# Editing a minibinder against methylmalonyl-CoA epimerase

The target was methylmalonyl-CoA epimerase from Bacteria candidate phyla.

Target sequence: MNIRIDHIGIVVKDLDQASRLYQLIGAEERDEVRVEDQGVIARMIEIGSTRIELLSPFKEGPVKRFIDKRGEGIHHICIEVPDLNSVIERLKDEGYRLVDERPRKGVEGMIAFIHPASTNHVLIELKAR

Starting binder: DSDFLKSFEFGGFSFAEFADDFSPEQVDQLRDLGEKLKKDEDFDDELEQIFAYFILRYLLAQQ

Computed backbone of the complex, before any changes:
Amino acid sequence: MNIRIDHIGIVVKDLDQASRLYQLIGAEERDEVRVEDQGVIARMIEIGSTRIELLSPFKEGPVKRFIDKRGEGIHHICIEVPDLNSVIERLKDEGYRLVDERPRKGVEGMIAFIHPASTNHVLIELKAR
Amino acid sequence: DSDFLKSFEFGGFSFAEFADDFSPEQVDQLRDLGEKLKKDEDFDDELEQIFAYFILRYLLAQQ
Repeated sequence: MNIRIDHIGIVVKDLDQASRLYQLIGAEERDEVRVEDQGVIARMIEIGSTRIELLSPFKEGPVKRFIDKRGEGIHHICIEVPDLNSVIERLKDEGYRLVDERPRKGVEGMIAFIHPASTNHVLIELKAR
Repeated sequence: DSDFLKSFEFGGFSFAEFADDFSPEQVDQLRDLGEKLKKDEDFDDELEQIFAYFILRYLLAQQ
């Protein structure tokens, strides 16, 4: 039963300065994507089977609002699980709150968001393998 | 139906200018999620970020 971190999103003010740490650690940069509609640049850094997704805002948008209110740091964690329905049921049985009580279709397959009341205010996405 | 996104606001952001970039299935997913998140009056900022993040995943996949 293998679970893994698919990726971790980190909001930063300066992409090049933030990337430098990972370069020195020996991580590989892959892609950089400019998302004009949300005013953010996403730079992907591979570490093993996990990615670090650096998010830097260049204009008003949800990421800029995040950084203005909460500062730089972890924005989200995506956890890949082998049996999403089983994990959701287990969480519900233990009193954890979910945004959806069933999986929802996302870009790469089925997902679920854990409600912020249950995540210590970290955005956590569960993703089916 | 892109009409939903053209009139939808959450967290002070409008999605009208890119509403036509989404397929009808994607719009249905966005509508379902957005309406569900708006029903929860607590955690407004964090729920807004969940909605924006869900959209971000679609936008990243289009690039």

All structures and outcomes here were predicted by a model, not measured, and real binding may differ.

## Mutant 1: Arg57→Leu, Tyr58→Lys

In binder helix 3, Arg57 hydrogen-bonded to target His7 and formed a salt bridge with target Glu53, while Tyr58 lay against target Val107. Predicted direction of binding: sharply downward. No reliable complex emerged. Leucine cannot replace arginine's polar contacts, a plausible cause, though Lys58 may have contributed.

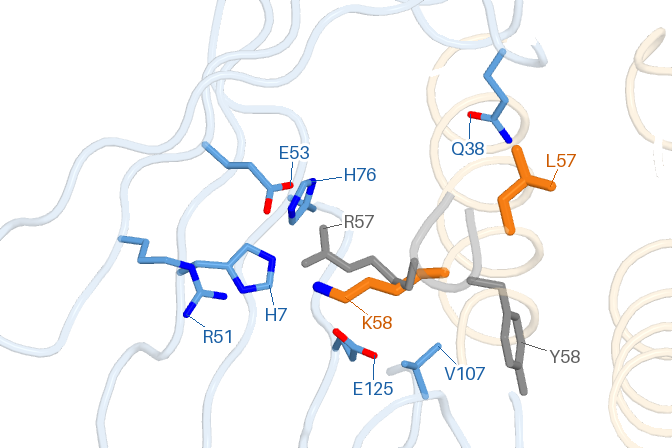
Arg57→Leu and Tyr58→Lys overlaid on the incumbent's pose, with old side chains gray, new ones orange, and target residues including His7, Glu53 and Val107 blue. Only one of the repeated predictions is pictured each time, with dashes for its possible hydrogen bonds; the text goes by what most predictions agree on, which may be fewer bonds.

## Mutant 2: Glu46→Gln, Arg57→Leu, Leu59→Gln

Glu46 hydrogen-bonded to target His121, Arg57 paired with target Glu53, and Leu59 touched target Val35 and Gln38. On this prediction, the edits would make binding much weaker. The binder's placement was uncertain, and the recurrence of Leu57 cast suspicion on that edit.

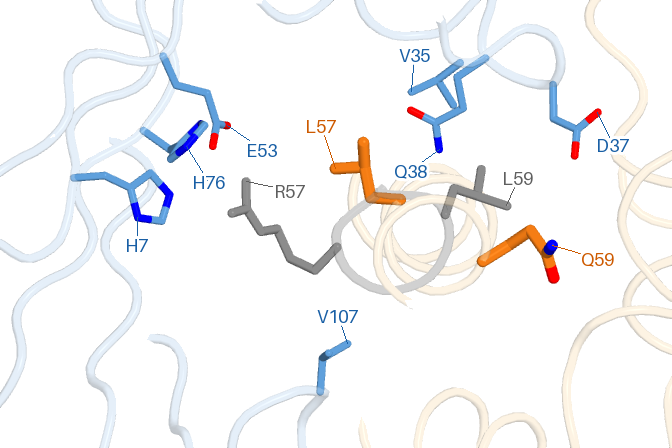
Arg57→Leu and Leu59→Gln overlaid near target His7, Val35, Gln38 and Glu53.

## Mutant 3: Phe18→Tyr, Leu37→Ala, Phe54→Leu

Loop residue Phe18 touched target Asp37, Leu37 in helix 2 met target Val99, and Phe54 in helix 3 rested on target Arg104, Ile111 and Phe113. The edited complex was predicted to form about as readily, and the incumbent stayed. Tyr18 added a hydrogen bond to the backbone of target Asp37, while Ala37 and Leu54 largely lost contact. Gains and losses may have cancelled.

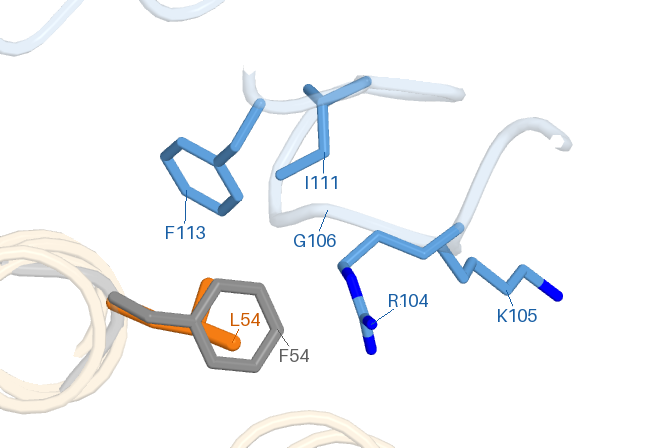
Phe54→Leu beside target Arg104, Ile111 and Phe113.

## Mutant 4: Gln29→Met, Tyr58→Lys

Gln29 in helix 2 shared a backbone hydrogen bond with target Arg104, and Tyr58 covered target Val107. With these edits, predicted affinity fell steeply. No dependable pose remained. A charged lysine may have been a poor partner for the nonpolar valine, but its effect was not isolated.

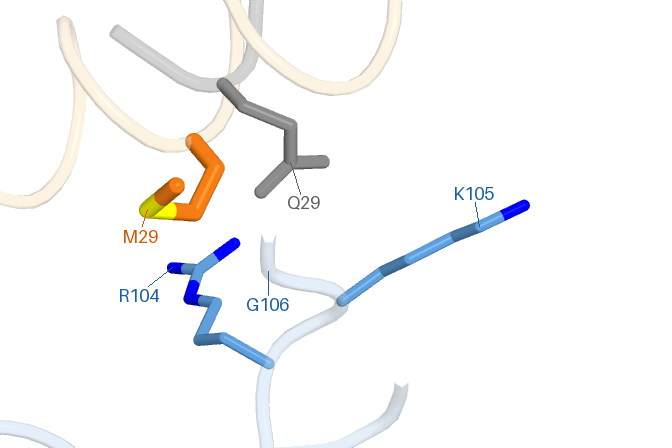
Gln29→Met beside target Arg104, Lys105 and Gly106.

## Mutant 5: Leu37→Asp, Arg57→Ser

Leu37 touched target Val99, and Arg57 reached target His7 and Glu53. Computed direction of binding: sharply downward. The model could not place the binder with confidence. Serine probably lacked the reach and charge to replace arginine, while aspartate would have put a charge against a hydrophobic surface.

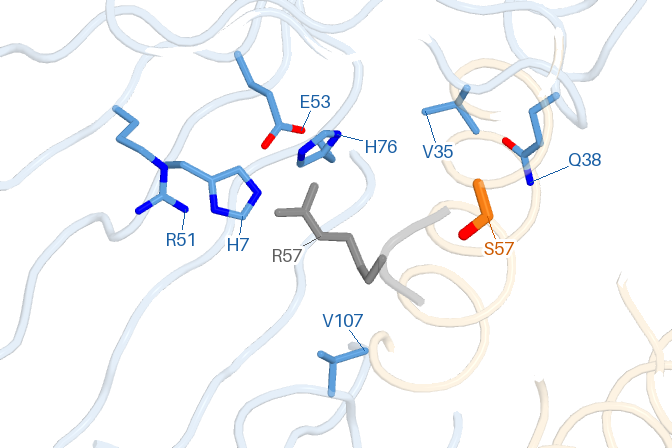
Arg57→Ser overlaid near target His7, Arg51 and Glu53.

## Mutant 6: Lys36→Tyr, Leu47→Val, Arg57→Gly

Lys36 in helix 2 paired with target Asp100, Leu47 in helix 3 touched target Pro116, and Arg57 paired with target Glu53. On this prediction, binding would be much weaker. New contacts could not be assigned. Removing the positive partners of those acids was a likely cost, and glycine may also have loosened the helix.

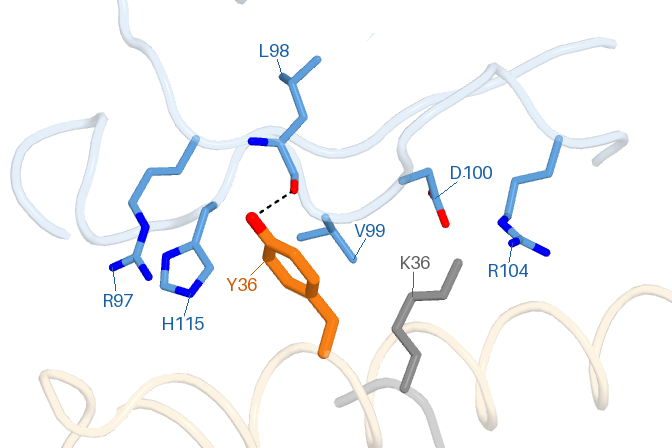
Lys36→Tyr beside target Asp100 and Arg104.

## Mutant 7: Leu37→Phe, Glu48→Trp, Tyr53→Gln

Leu37 met target Val99, and Glu48 paired with target Arg65. Tyr53 in helix 3 sat among target His75, His76, Phe113 and Leu123, hydrogen-bonding to target Glu125. The edited complex was expected to form far less readily. Its geometry was unresolved, but losing the well-surrounded aromatic ring seemed a likely contributor.

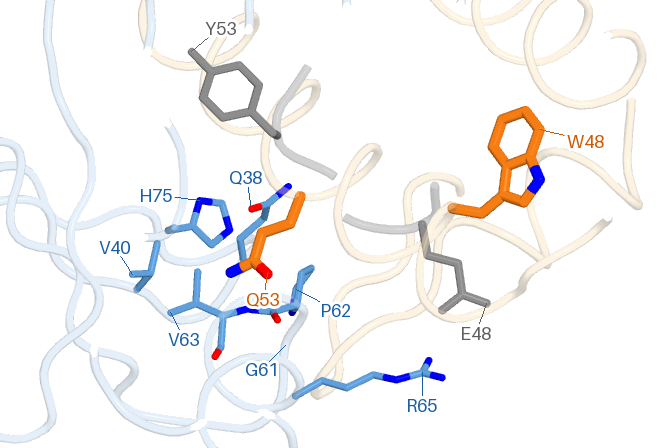
Tyr53→Gln and Glu48→Trp overlaid near target Pro62, Arg65 and His75.

## Mutant 8: Leu33→Asp, Tyr53→Leu, Gln63→Val

Leu33 in helix 2 leaned on target Arg104, Tyr53 bonded to target Glu125, and terminal Gln63 touched target Val33. With these edits, modelled affinity dropped greatly. No trustworthy arrangement appeared. Hydrophobicity alone may not have sufficed at position 53, although the other edits clouded that inference.

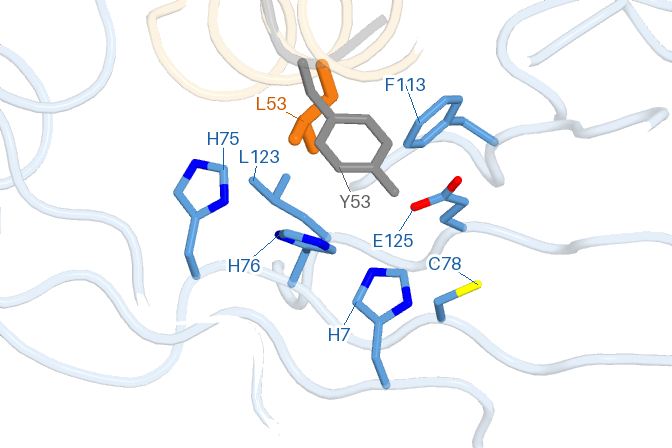
Tyr53→Leu among target His76, Phe113, Leu123 and Glu125.

## Mutant 9: Gln49→Met, Ile55→Glu

In helix 3, Gln49 touched target Phe66 and hydrogen-bonded to target His75, while Ile55 only grazed target Gln38. Predicted direction of binding: steeply downward. The pose was too uncertain to interpret. Methionine lacks glutamine's hydrogen-bonding amide, and Glu55 might have disturbed the binder's own packing.

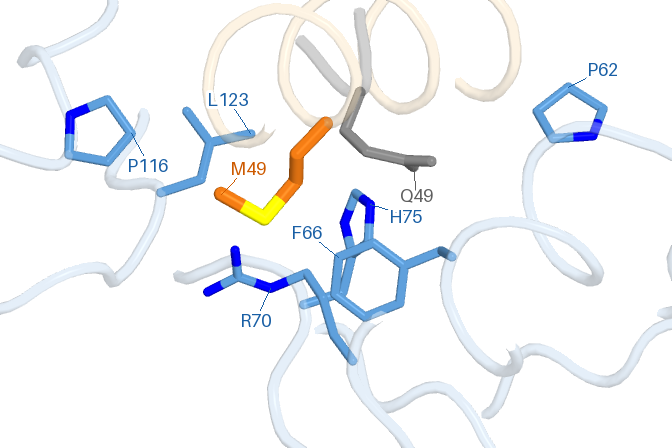
Gln49→Met beside target Phe66 and His75.

## Mutant 10: Phe13→Thr, Asp45→Gln, Leu56→Ile

Loop residue Phe13 covered target Gly61, Pro62 and Arg65. In helix 3, Asp45 paired with target Lys69, and Leu56 met target Val35, Gln38 and Leu55. On this prediction, the edits would weaken binding greatly. No clear binding mode survived, perhaps because aromatic packing and a salt bridge were removed together.

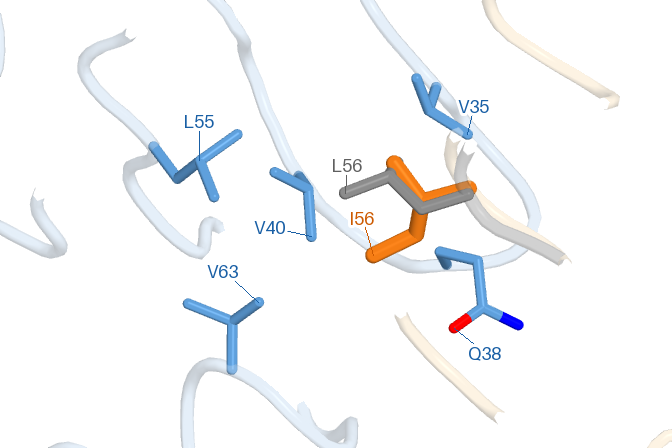
Leu56→Ile beside target Val35, Gln38 and Leu55.

## Mutant 11: Leu33→Val, Leu47→Pro, Leu60→Met

Leu33 touched target Arg104, Leu47 met target Pro116, and Leu60, late in helix 3, lay on target Val33 and Val35. The edited complex was predicted to form far less readily. Its contacts were unreliable. Proline lacks a backbone amide hydrogen and may have distorted helix 3.

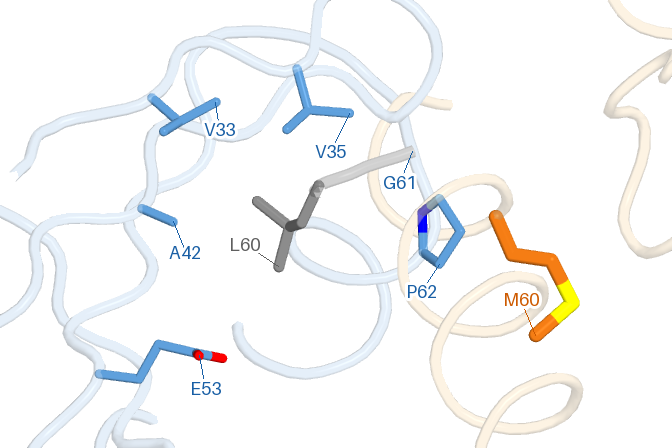
Leu60→Met overlaid near target Val33 and Val35.

## Mutant 12: Leu33→Ala, Leu47→Pro, Leu59→His

Leu33 rested on target Arg104, Leu47 on target Pro116, and Leu59 on target Val35 and Gln38. With these edits, computed affinity fell sharply. The model settled on no convincing complex. Pro47 was again suspect, alongside the loss of leucine packing elsewhere.

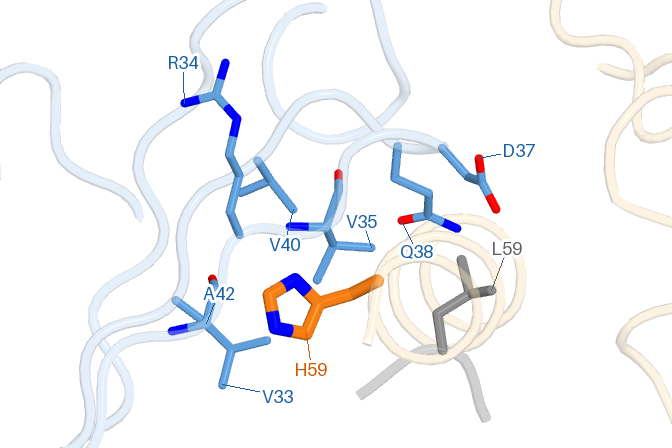
Leu59→His overlaid near target Val35 and Gln38.

## Mutant 13: Phe13→Asp, Leu33→Tyr, Leu37→Val

Phe13 covered target Gly61, Pro62 and Arg65, Leu33 touched target Arg104, and Leu37 met target Val99. Expected direction of binding: downward. Asp13 and Val37 made no lasting contact, Tyr33 lay against target Val99, and binder Asp32 lost its salt bridge to target Arg104. The new tyrosine contact apparently did not repay these losses.

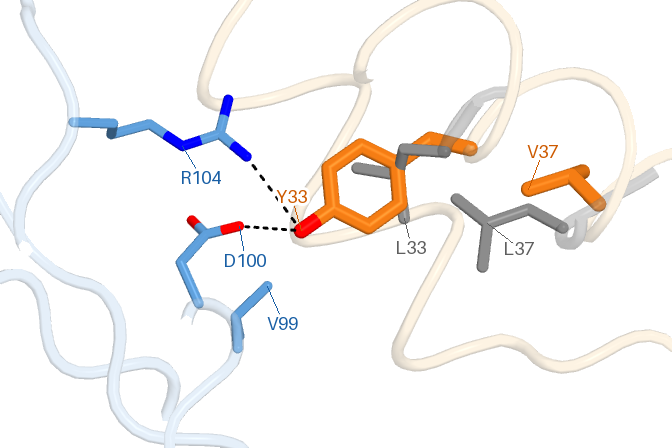
Leu33→Tyr and Leu37→Val near target Val99 and Arg104, with the old binder overlaid on the new pose.

## Mutant 14: Glu46→Asp, Ile50→Val

In helix 3, Glu46 touched target Pro116 and hydrogen-bonded to target His121, while Ile50 met target Phe113, Pro116 and Leu123. On this prediction, the edits would make binding stronger, and the mutant became the incumbent.

Asp46 kept the hydrogen bond and gained a salt bridge to target Arg70. Val50 still touched target Phe113 and Leu123, and binder Leu47 now also reached target His115. The shorter acid may have positioned its charge better, with valine allowing a closer fit, but neither edit was tested alone.

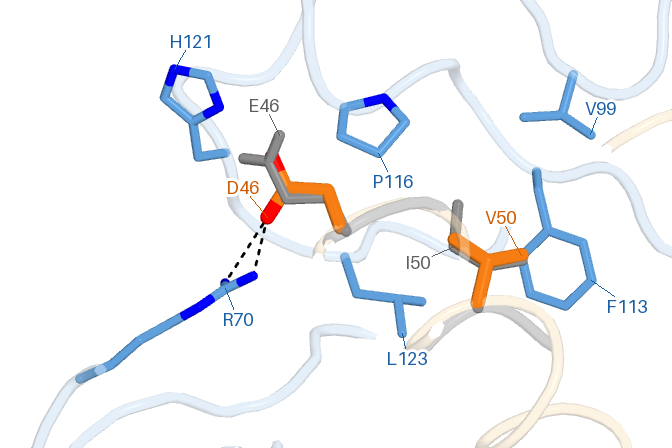
Glu46→Asp and Ile50→Val beside target Arg70, Phe113, His121 and Leu123.

## Mutant 15: Phe18→Ala, Leu47→Val, Arg57→Lys

In the new incumbent, Phe18 touched target Asp37, Leu47 met target His115 and Pro116, and Arg57 engaged target His7 and Glu53. The edited complex was expected to form less readily. Ala18 kept its contact, Val47 only brushed its partners, and Lys57 paired with target Glu125 instead. Positive charge alone seemingly could not reproduce arginine's role, though thinner packing at position 47 may also have mattered.

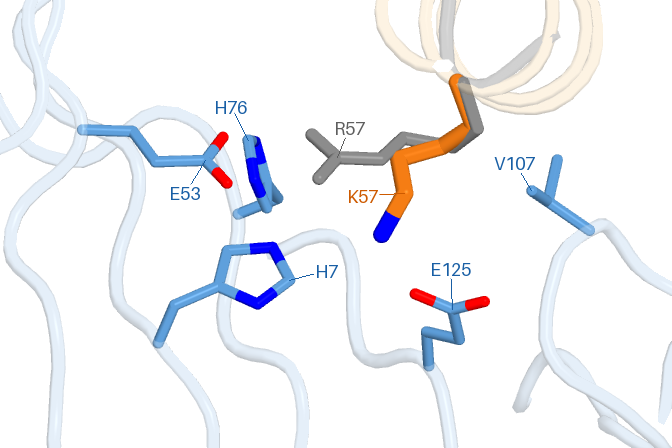
Arg57→Lys beside target His7, Glu53 and Glu125.

## Mutant 16: Phe54→Leu, Tyr58→Arg, Gln63→Asp

Phe54 rested on target Arg104, Ile111 and Phe113, Tyr58 on target Val107, and Gln63 on target Val33. With these edits, predicted affinity fell steeply. No secure placement was found. Since Leu54 had been tolerated in mutant 3, the new charges facing target valines seemed likelier causes.

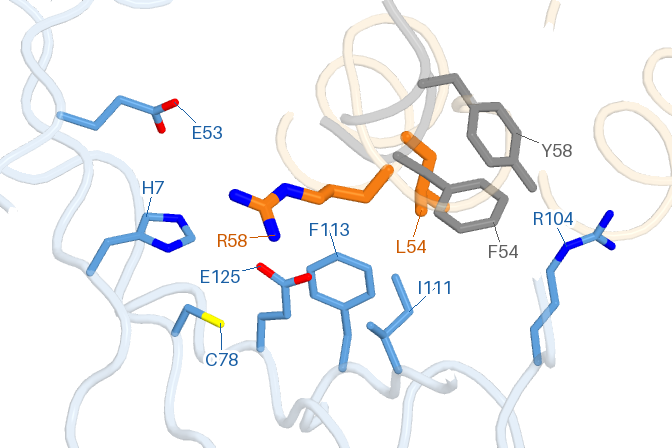
Phe54→Leu and Tyr58→Arg near target Arg104, Ile111 and Phe113.

## Mutant 17: Gln29→Met, Asp32→Pro, Arg57→Lys

Gln29 hydrogen-bonded to target Arg104, Asp32 formed a salt bridge with it, and Arg57 engaged target His7 and Glu53. Modelled direction of binding: sharply downward. The interface could not be read reliably. Proline may have disrupted helix 2, compounding the loss of polar contacts.

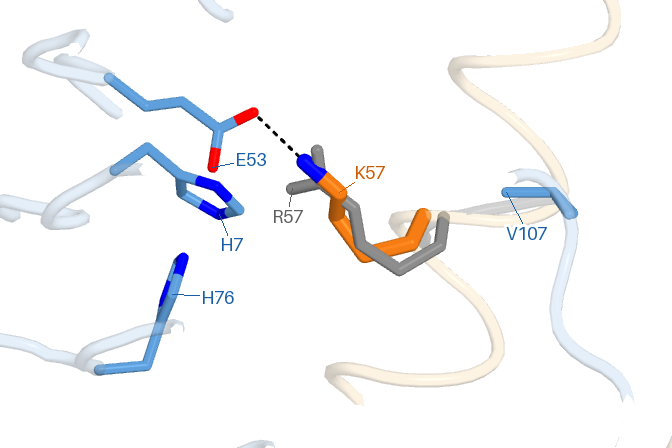
Arg57→Lys near target His7, Glu53 and His76.

## Mutant 18: Phe18→Tyr, Asp21→Lys, Ala52→Asn

Phe18 touched target Asp37, and loop residue Asp21 held a like charge near that same acid. Ala52 in helix 3 touched target Pro62 and shared a backbone hydrogen bond with target Gln38. On this prediction, binding would be stronger, and all three edits joined the incumbent.

Tyr18 hydrogen-bonded to the backbone of target Asp37, and Lys21 formed a salt bridge with its side chain. Asn52 kept alanine's contacts, while binder Phe13 lost touch with target Gly61 and Pro62. Turning repulsion into attraction was a plausible reason for the gain, although no edit was isolated.

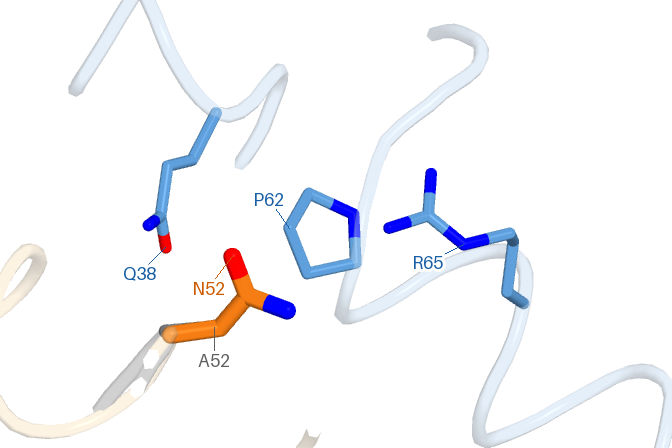
Ala52→Asn beside target Gln38, Pro62 and Arg65.

## Mutant 19: Asp32→Ser, Asp40→Phe, Tyr58→Ala

Asp32 paired with target Arg104, loop residue Asp40 paired with target Arg97 and hydrogen-bonded to target His115, and Tyr58 covered target Val107. The edited complex was predicted to form less readily, so the incumbent stayed. Ser32 hydrogen-bonded to target Arg104, Phe40 lay on target Val99 and His115, and Ala58 scarcely reached its partner. Binder Lys36 also parted from target Asp100. The new contacts probably could not offset the lost salt bridges and tyrosine packing.

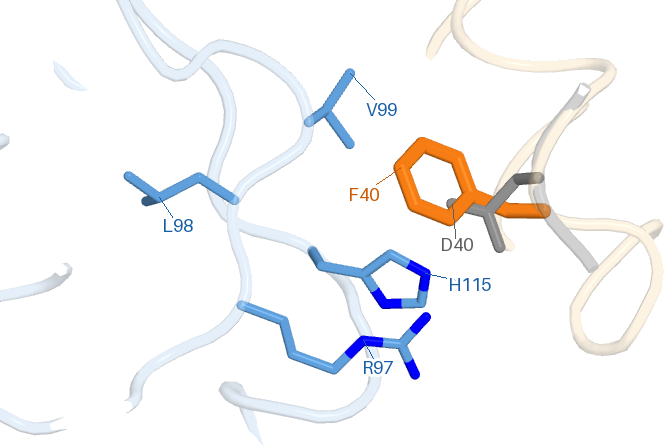
Asp40→Phe beside target Arg97, Val99 and His115.

## The final design

The best design was mutant 18, carrying Phe18→Tyr, Asp21→Lys, Glu46→Asp, Ile50→Val and Ala52→Asn. It was predicted to bind far better than the start, with a confidently modelled interface.

Final sequence: DSDFLKSFEFGGFSFAEYADKFSPEQVDQLRDLGEKLKKDEDFDDDLEQVFNYFILRYLLAQQ

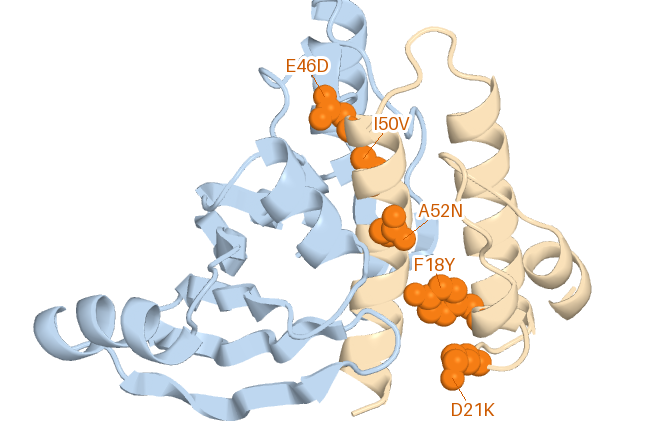
The whole final complex, with the target pale blue, the binder pale orange, and side chains that differ from the start as orange spheres.

## What this target wants from a binder

The predictions favored an interface carried by binder helix 3: tyrosine at 53 reaching target Glu125, arginine at 57 facing target Glu53, and glutamine at 49 bonding to target His75. Around these, binder Leu47, Leu56, Tyr58, Leu59 and Leu60 supplied packing. Aspartate at 46, near target Arg70, was favored together with valine at 50.

Elsewhere the predictions favored complementary charges: binder Lys21, accompanied by Tyr18, at target Asp37, binder Lys36 at target Asp100, and binder Asp32 and Asp40 at target Arg104 and Arg97. Smaller nonpolar residues at 37 and 54 were tolerated in one combination.

The predictions argued against replacing binder Tyr53, Arg57 or Tyr58, putting proline in the helices, or setting charges against the target's valines. Every mutant combined edits, so these preferences for individual positions remained inferences.